Bacterial 50S ribosomal protein L17 poses a problem of mixed chemistry. At the site considered here, strands and loops carry nonpolar side chains alongside charged ones, and a binder must fit this surface while compensating any polar group it removes from water.

The target sequence is: MRHQRRKRVNLNRGRRIGVFTSLLKGLVDNGRVVASEARIRQVQRTAEKLITLAKAKDLAGQRRIISVLKDQELTRKLVNEIAPRYAERPGGYTRLLKLPPREGDGCPLALLVFLP

The starting design is a helical minibinder of 67 residues: MTPLEAVEKDIKAGDPKALRRSFRNLAAYLKANGESSEVYAQIIARLPIESEELLEIAVQVSKEAYQ

Co-folded model of the target and the binder:
């Protein structure tokens, strides 16, 4: 008899997705965000893609940014305030800075910042 | 003046030597109150630091204080 493996979503993924969006919003809102190094690397990839979309200043890009950030005001900030800084730069809009490990579990931490 | 207020003042002044001292005082204060390196990092993330030089000082002080 053939066993079919059910595709089962790990409930912790839903929690991670919510944390991911919160970190991304924090980066846009404050210009910096702290988390585990692994999460920061993921946030960095998405943040760089969003800045590239924002530089185009078209409606399709802005709708896509809204779908990711789930926040119209932060999308406006990204498009109108942040992305213009990088109009002449092809990429590399952010920097990852390593921090001491978190006490307790020893998790590597990192700070993500927008470049000036 | 609180340690945080001293840091904020030194950020506005843009003085690297003064800021290194005030960050060390902030870290020492946090450690004395049982706060983690992550609390220090979260404070750094919210401070109005616009210079990469000053931000790197904050990061280096974290490594000194929590290592």
């Amino acid at each position: 008899m053939r066993h079919q493996r059910r595709k089962r979503v790990n409930l912790n993924r839903g929690r991670r997705i919510g944390v991911f969006t919160s970190l991304l919003k924090g980066l846009v809102d404050n210009g910096r965000v702290v988390a585990s190094e692994a999460r920061i690397r993921q946030v960095q990839r998405t943040a760089e893609k969003l800045i590239t979309l924002a530089k185009a200043k078209d409606l399709a890009g802005q709708r896509r940014i809204i779908s990711v950030l789930k926040d119209q005001e932060l999308t406006r900030k990204l498009v109108n305030e942040i992305a213009p800084r990088y109009a002449e730069r092809p990429g590399g809009y952010t920097r990852l800075l390593k921090l001491p490990p978190r006490e307790g579990d020893g998790c590597p931490l990192a700070l993500l910042v927008f470049l000036p | 003046m609180t340690p945080l207020e001293a840091v904020e003042k030194d950020i506005k002044a843009g003085d690297p030597k003064a800021l290194r001292r005030s960050f060390r005082n902030l870290a020492a204060y946090l450690k004395a109150n049982g706060e983690s390196s992550e609390v220090y990092a979260q404070i750094i993330a919210r401070l109005p630091i616009e210079s990469e030089e000053l931000l790197e000082i904050a990061v280096q002080v974290s490594k000194e204080a929590y290592q």

All structures and effects on binding described here are computed, not measured. Each trial modifies the best design so far, called the reference.

## Trial 1: L47I+V59L

Binder loop residue L47 makes a backbone hydrogen bond with target R32, and V59 in helix 4 rests against target L99. The L47I+V59L variant is predicted to perform far worse than the reference. It has no reliable bound arrangement, so contacts cannot explain the loss, and the starting design stays.

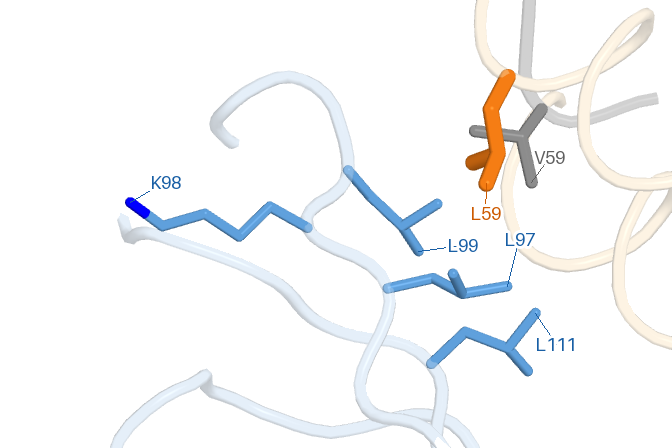
V59L beside target L97, K98, L99 and L111, with the old side chain gray, the new one orange and target residues blue. Throughout, dashed lines are the polar contacts of just the one model drawn; the text goes by what most predictions agree on, which may be fewer bonds.

## Trial 2: A45P+E56R

A45 in helix 3 touches target R32 and makes a backbone hydrogen bond with it, while E56 in helix 4 forms a salt bridge with target R95. If A45P+E56R goes ahead, the reference is expected to remain much the better binder. No dependable complex emerges. Proline may distort the helix, and arginine may repel target R95.

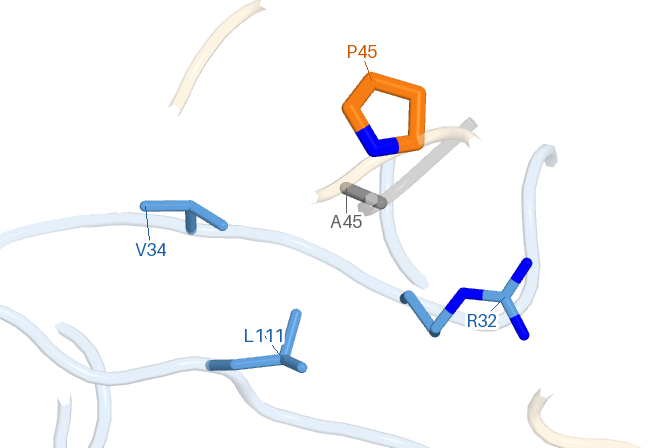
A45P, laid onto the earlier design's pose, near target R32, V34 and L111.

## Trial 3: E50P+E52D

Loop residue E50 has no lasting target contact, and E52 in helix 4 lies against target P116. Carrying E50P+E52D, the binder forms a stronger predicted interaction and becomes the reference. D52 still meets target P116 and P50 gains no partner, so these contacts leave the improvement unexplained. Proline might stiffen the loop.

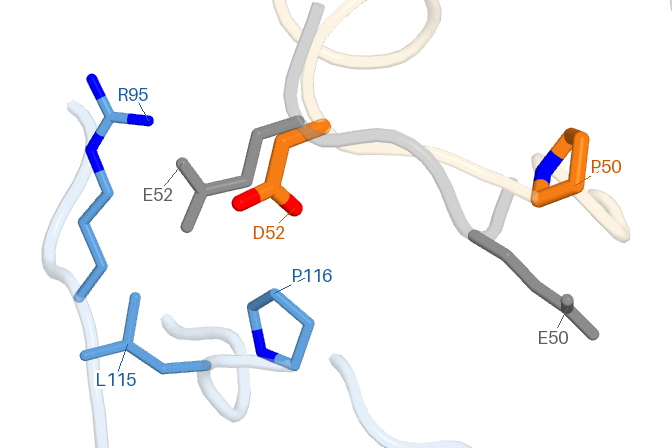
E50P+E52D with target R95, L115 and P116.

## Trial 4: L19A+R46I+D52E

L19 in helix 2 makes no persistent target contact, R46 in helix 3 grazes target N30, and D52 touches target P116. In the model, L19A+R46I+D52E neither helps nor hurts binding, and the reference stands.

A19 remains uninvolved, I46 brushes target N30 and R32, and E52 keeps the same neighbor. A backbone hydrogen bond to target R32 shifts from binder I49 to I44. The substituted positions appear tolerant, although opposing effects could cancel.

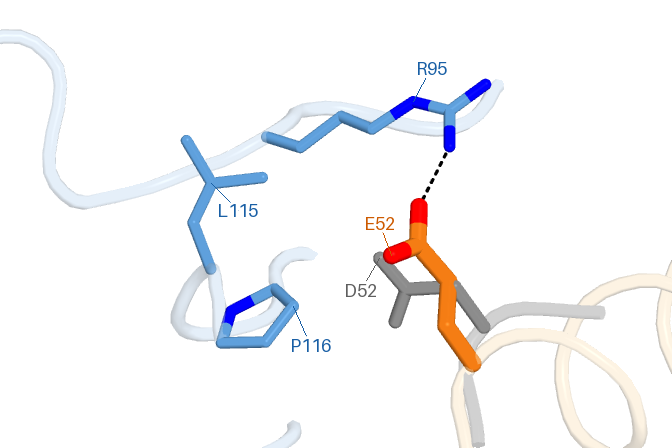
D52E with target R95, L115 and P116.

## Trial 5: E38F+I49Q

E38 in helix 3 forms a salt bridge with target R102 and touches target L109, while loop residue I49 makes a backbone hydrogen bond with target R32. Once E38F+I49Q is in the sequence, predicted affinity is much lower. F38 lies against target V34, R102 and L109 but cannot pair charges, and Q49 loses steady contact. Either missing polar interaction could outweigh the added packing.

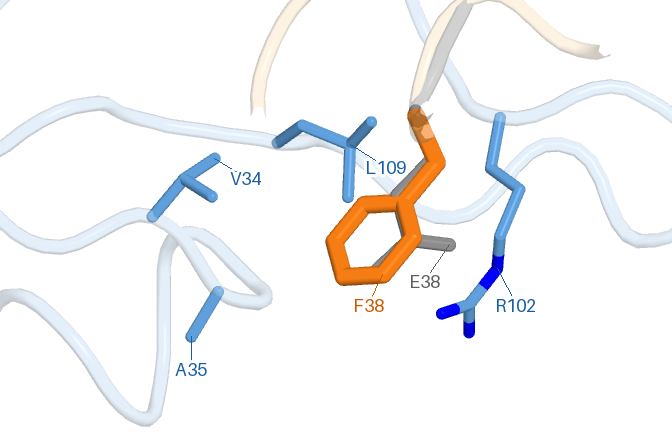
E38F among target V34, A35, R102 and L109.

## Trial 6: S37N

S37 in helix 3 hydrogen-bonds to the backbone of target P101. The S37N variant is predicted to perform better than the reference, and replaces it.

N37 hydrogen-bonds to the backbone of target P100, P101 and E103 and nestles against target R102 and E103. Binder Y66 also reaches target E103. This substitution stands alone and so earns the credit, probably because an amide reaches more of the loop's backbone than a short hydroxyl does.

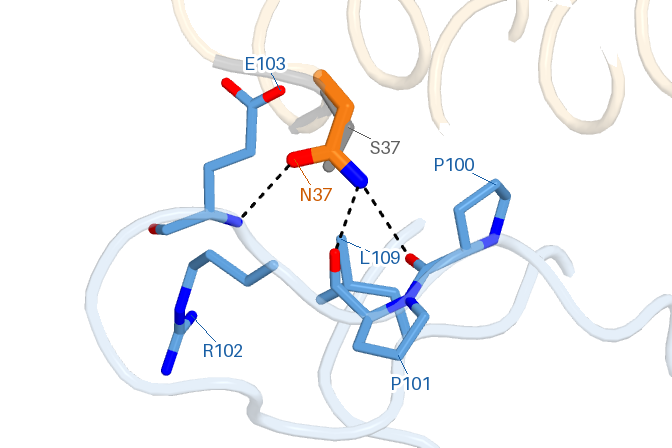
S37N beside target P100, P101, R102, E103 and L109.

## Trial 7: A45L+R46Y

A45 sits against target R32, and R46 only skims target N30. With A45L+R46Y, the reference is expected to remain the better binder by far. The variant cannot be placed reliably. Since position 46 appears to accept isoleucine, crowding by L45 is plausible, but tyrosine may contribute.

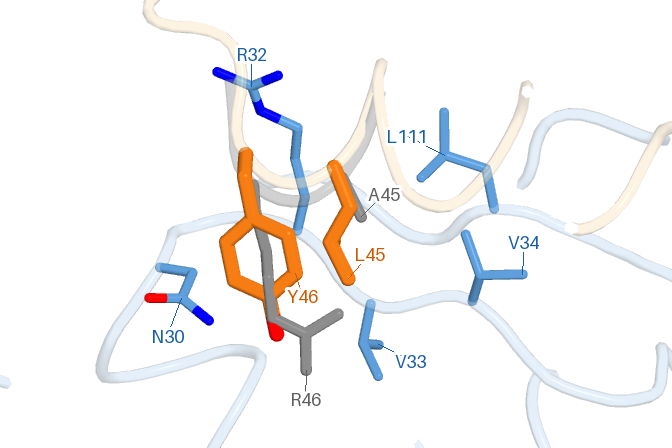
A45L+R46Y near target N30, R32, V33, V34 and L111.

## Trial 8: N37L+A45L

N37 hydrogen-bonds to the target loop, and A45 touches target R32. Carrying N37L+A45L, the binder forms a much weaker modelled interaction. L37 meets target P100 and L109 without hydrogen bonds, and L45 covers target R32, V33 and V34, while binder E38 and D52 lose packing. Both the missing amide and a shift forced by L45 may matter.

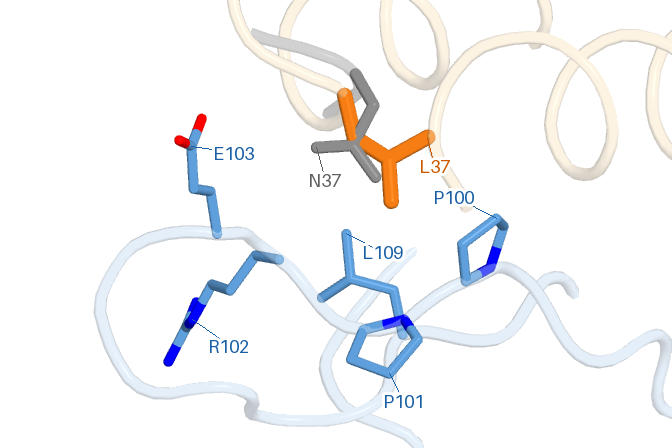
N37L beside target P100, P101, R102, E103 and L109.

## Trial 9: E38I+I49A+L55F

E38 pairs with target R102, I49 bonds to target R32, and L55 in helix 4 sits among target R32, L97, L111 and V113. Together, E38I+I49A+L55F severely hurts computed binding. No trustworthy complex is available to separate the effects, though isoleucine necessarily forfeits the salt bridge.

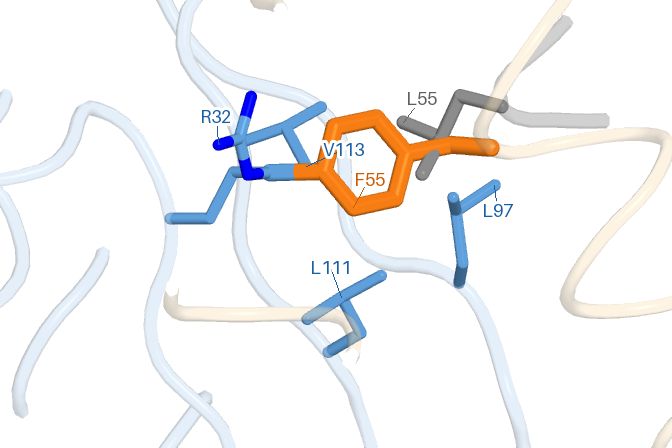
L55F with target R32, L97, L111 and V113.

## Trial 10: Q42F+V59W

Q42 in helix 3 lightly contacts target V34, and V59 meets target L99. Once Q42F+V59W is introduced, expected affinity falls sharply. The binder's placement is uncertain. As leucine at 59 also accompanies a large loss, room there may be limited, but neither trial isolates that position.

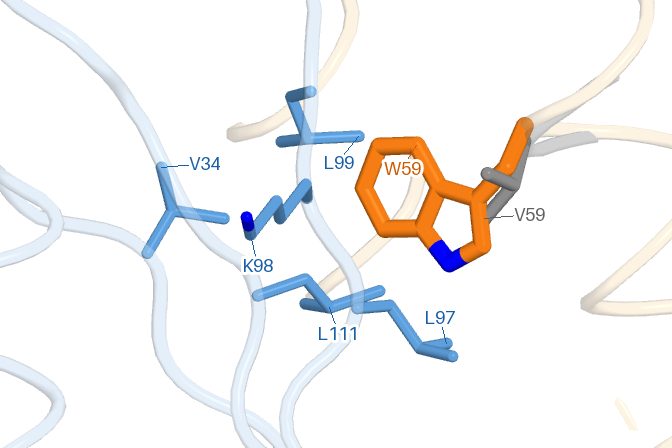
V59W, laid onto the earlier design's pose, near target V34, L97, K98, L99 and L111.

## Trial 11: E38D+L55F

E38 lies along target R102, its charge partner, and target L109, while L55 contacts target R32, L97, L111 and V113. The E38D+L55F variant is predicted to perform far worse than the reference. D38 keeps the salt bridge but loses target L109, F55 loses target L97, and binder N37 gives up some contact with target E103. Conserving charge and hydrophobicity seems insufficient when shape changes.

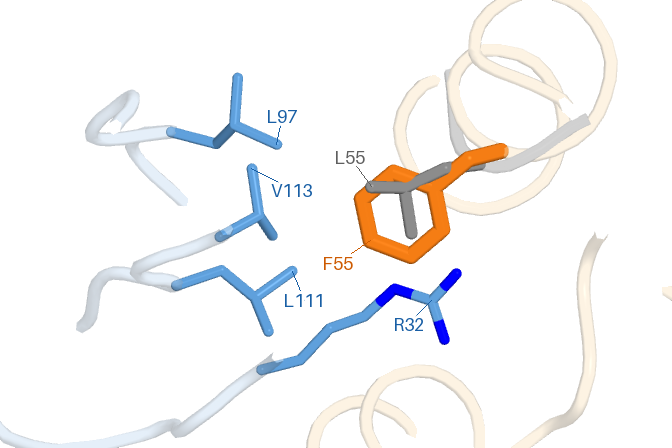
L55F among target R32, L97, L111 and V113.

## Trial 12: A45V+E56D+S62M

A45 touches target R32, E56 pairs with target R95, and S62 in helix 4 meets target P100. If A45V+E56D+S62M goes ahead, the reference is expected to be outperformed, so all three are carried forward.

V45 contacts target N30, R32, V33 and V34, with a backbone hydrogen bond to that arginine. D56 preserves the salt bridge, and M62 spans target L99 and P100. Fuller nonpolar packing probably helps, though no single substitution can take the credit.

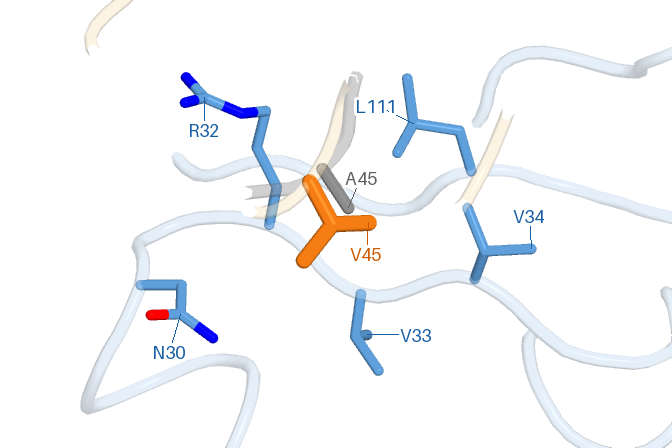
A45V against target N30, R32, V33, V34 and L111.

## Trial 13: S36D+E38D

Loop residue S36 just reaches target E103, and E38 engages target R102 and L109. Carrying S36D+E38D, the binder forms a weaker predicted interaction than the reference. D36 hydrogen-bonds to the backbone of target E103 and G104 but brings its negative charge near that glutamate. D38 retains only the salt bridge. Repulsion and lost packing may outweigh the new bonds.

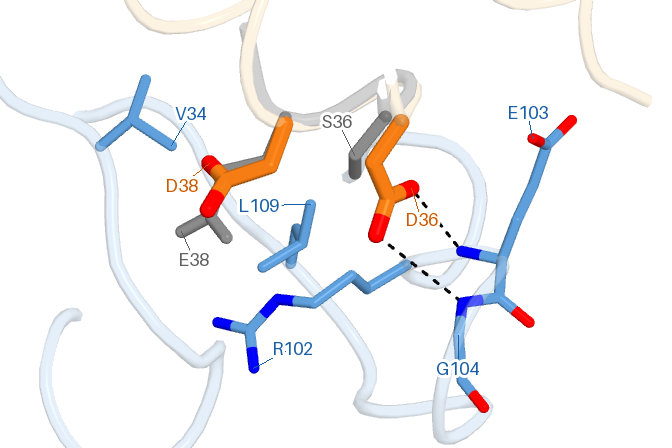
S36D+E38D near target V34, R102, E103, G104 and L109.

## Trial 14: N37E

N37 now hydrogen-bonds to the backbone of target P101 and E103. On evaluation, N37E hurts predicted binding. E37 keeps a bond to target E103 but loses the one to target P101. The likely reason is that a carboxylate cannot donate hydrogen bonds as an amide does, and here it also approaches a like charge.

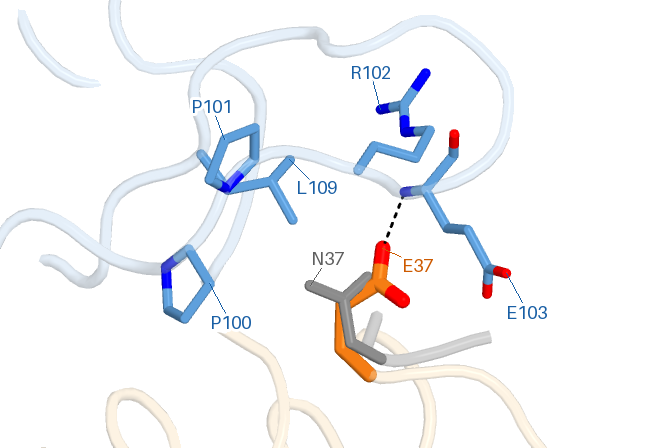
N37E beside target P100, P101, R102, E103 and L109.

## Trial 15: E38D+V45A+I49V

E38 pairs with target R102, V45 covers target N30 and R32 to V34, and I49 bonds to target R32. With E38D+V45A+I49V in the sequence, modelled affinity is much lower. D38 loses the salt bridge, and A45 packs against only target V34, although A45 and V49 keep their backbone hydrogen bonds. The shortened side chains at 38 and 45 are the likelier causes.

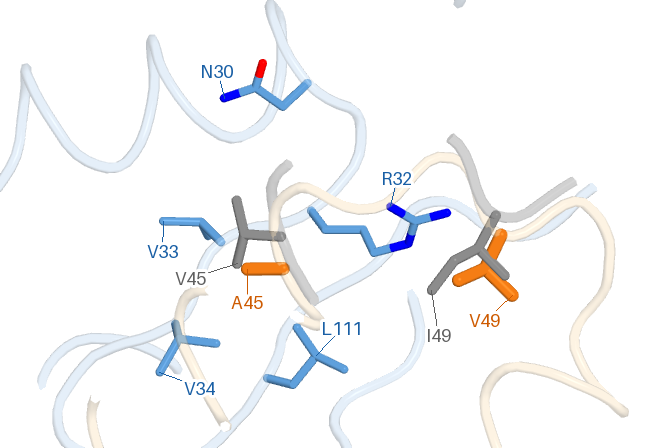
V45A+I49V near target N30, R32, V33, V34 and L111.

## Trial 16: E38D+Q42N+V45F

E38 engages target R102 and L109, Q42 grazes target V34, and V45 sits on the target strand around V33. The E38D+Q42N+V45F variant is predicted to fall far short of the reference. D38 again lacks the salt bridge, N42 has no stable contact, and F45 reaches target V34, L99 and L111. The ring may be too large for valine's niche, but E38D confounds that reading.

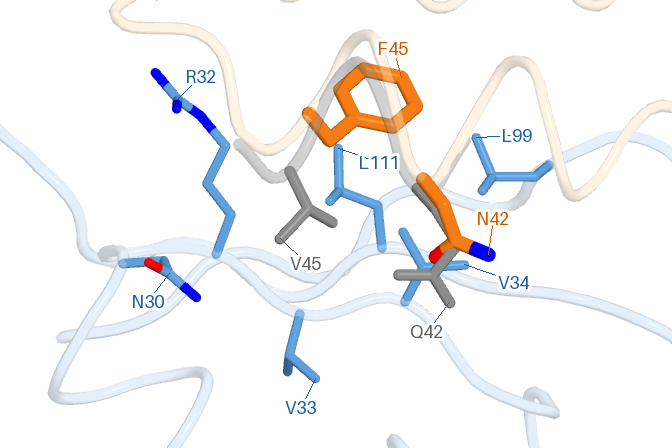
Q42N+V45F with target N30, R32, V33, V34, L99 and L111.

## Trial 17: N37P+D56E

N37 bonds to the target loop, and D56 pairs with target R95. If N37P+D56E is made, the reference is expected to remain much the better binder. P37 touches target E103 without hydrogen bonding, while E56 keeps the salt bridge. Earlier references also carry E56, which points to proline as the more probable cause.

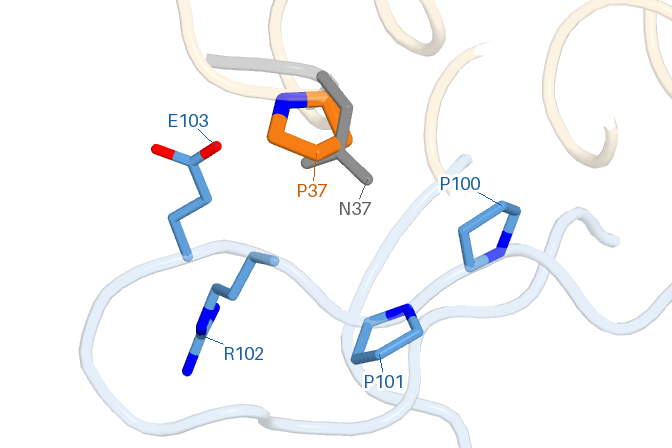
N37P beside target P100, P101, R102 and E103.

## What the target favors

The best design comes from trial 12 and carries S37N+A45V+E50P+E52D+E56D+S62M. It is predicted to bind far better than the start, with a confidently modelled interface.

Its sequence is: MTPLEAVEKDIKAGDPKALRRSFRNLAAYLKANGESNEVYAQIIVRLPIPSDELLDIAVQVMKEAYQ

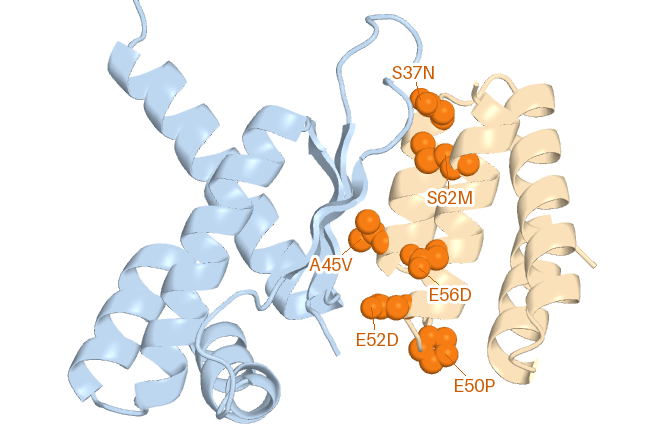
The final complex, with the target pale blue, the binder pale orange and side chains that differ from the start as orange spheres.

The predictions favor a neutral amide at binder position 37 to bond with the target's loop backbone, the only gain traced to a single substitution. They also favor glutamate at 38, long enough to engage both target R102 and L109, and an acid at 56 facing target R95. Binder residues 44, 45, 47 and 49 hold target R32 through backbone hydrogen bonds.

For packing, the favored design has valine at 45 on the target strand around V33, leucine at 55 against target L111 and V113, and valine at 59 and methionine at 62 by target L99, with binder M62, K63 and Y66 covering target P100.

The predictions argue against extra negative charge near target E103, aspartate or nonpolar residues at 38, proline at 37 or 45, and bulkier side chains at 45, 55 and 59. Apart from N37E, these cautions rest on combined substitutions and remain inferences.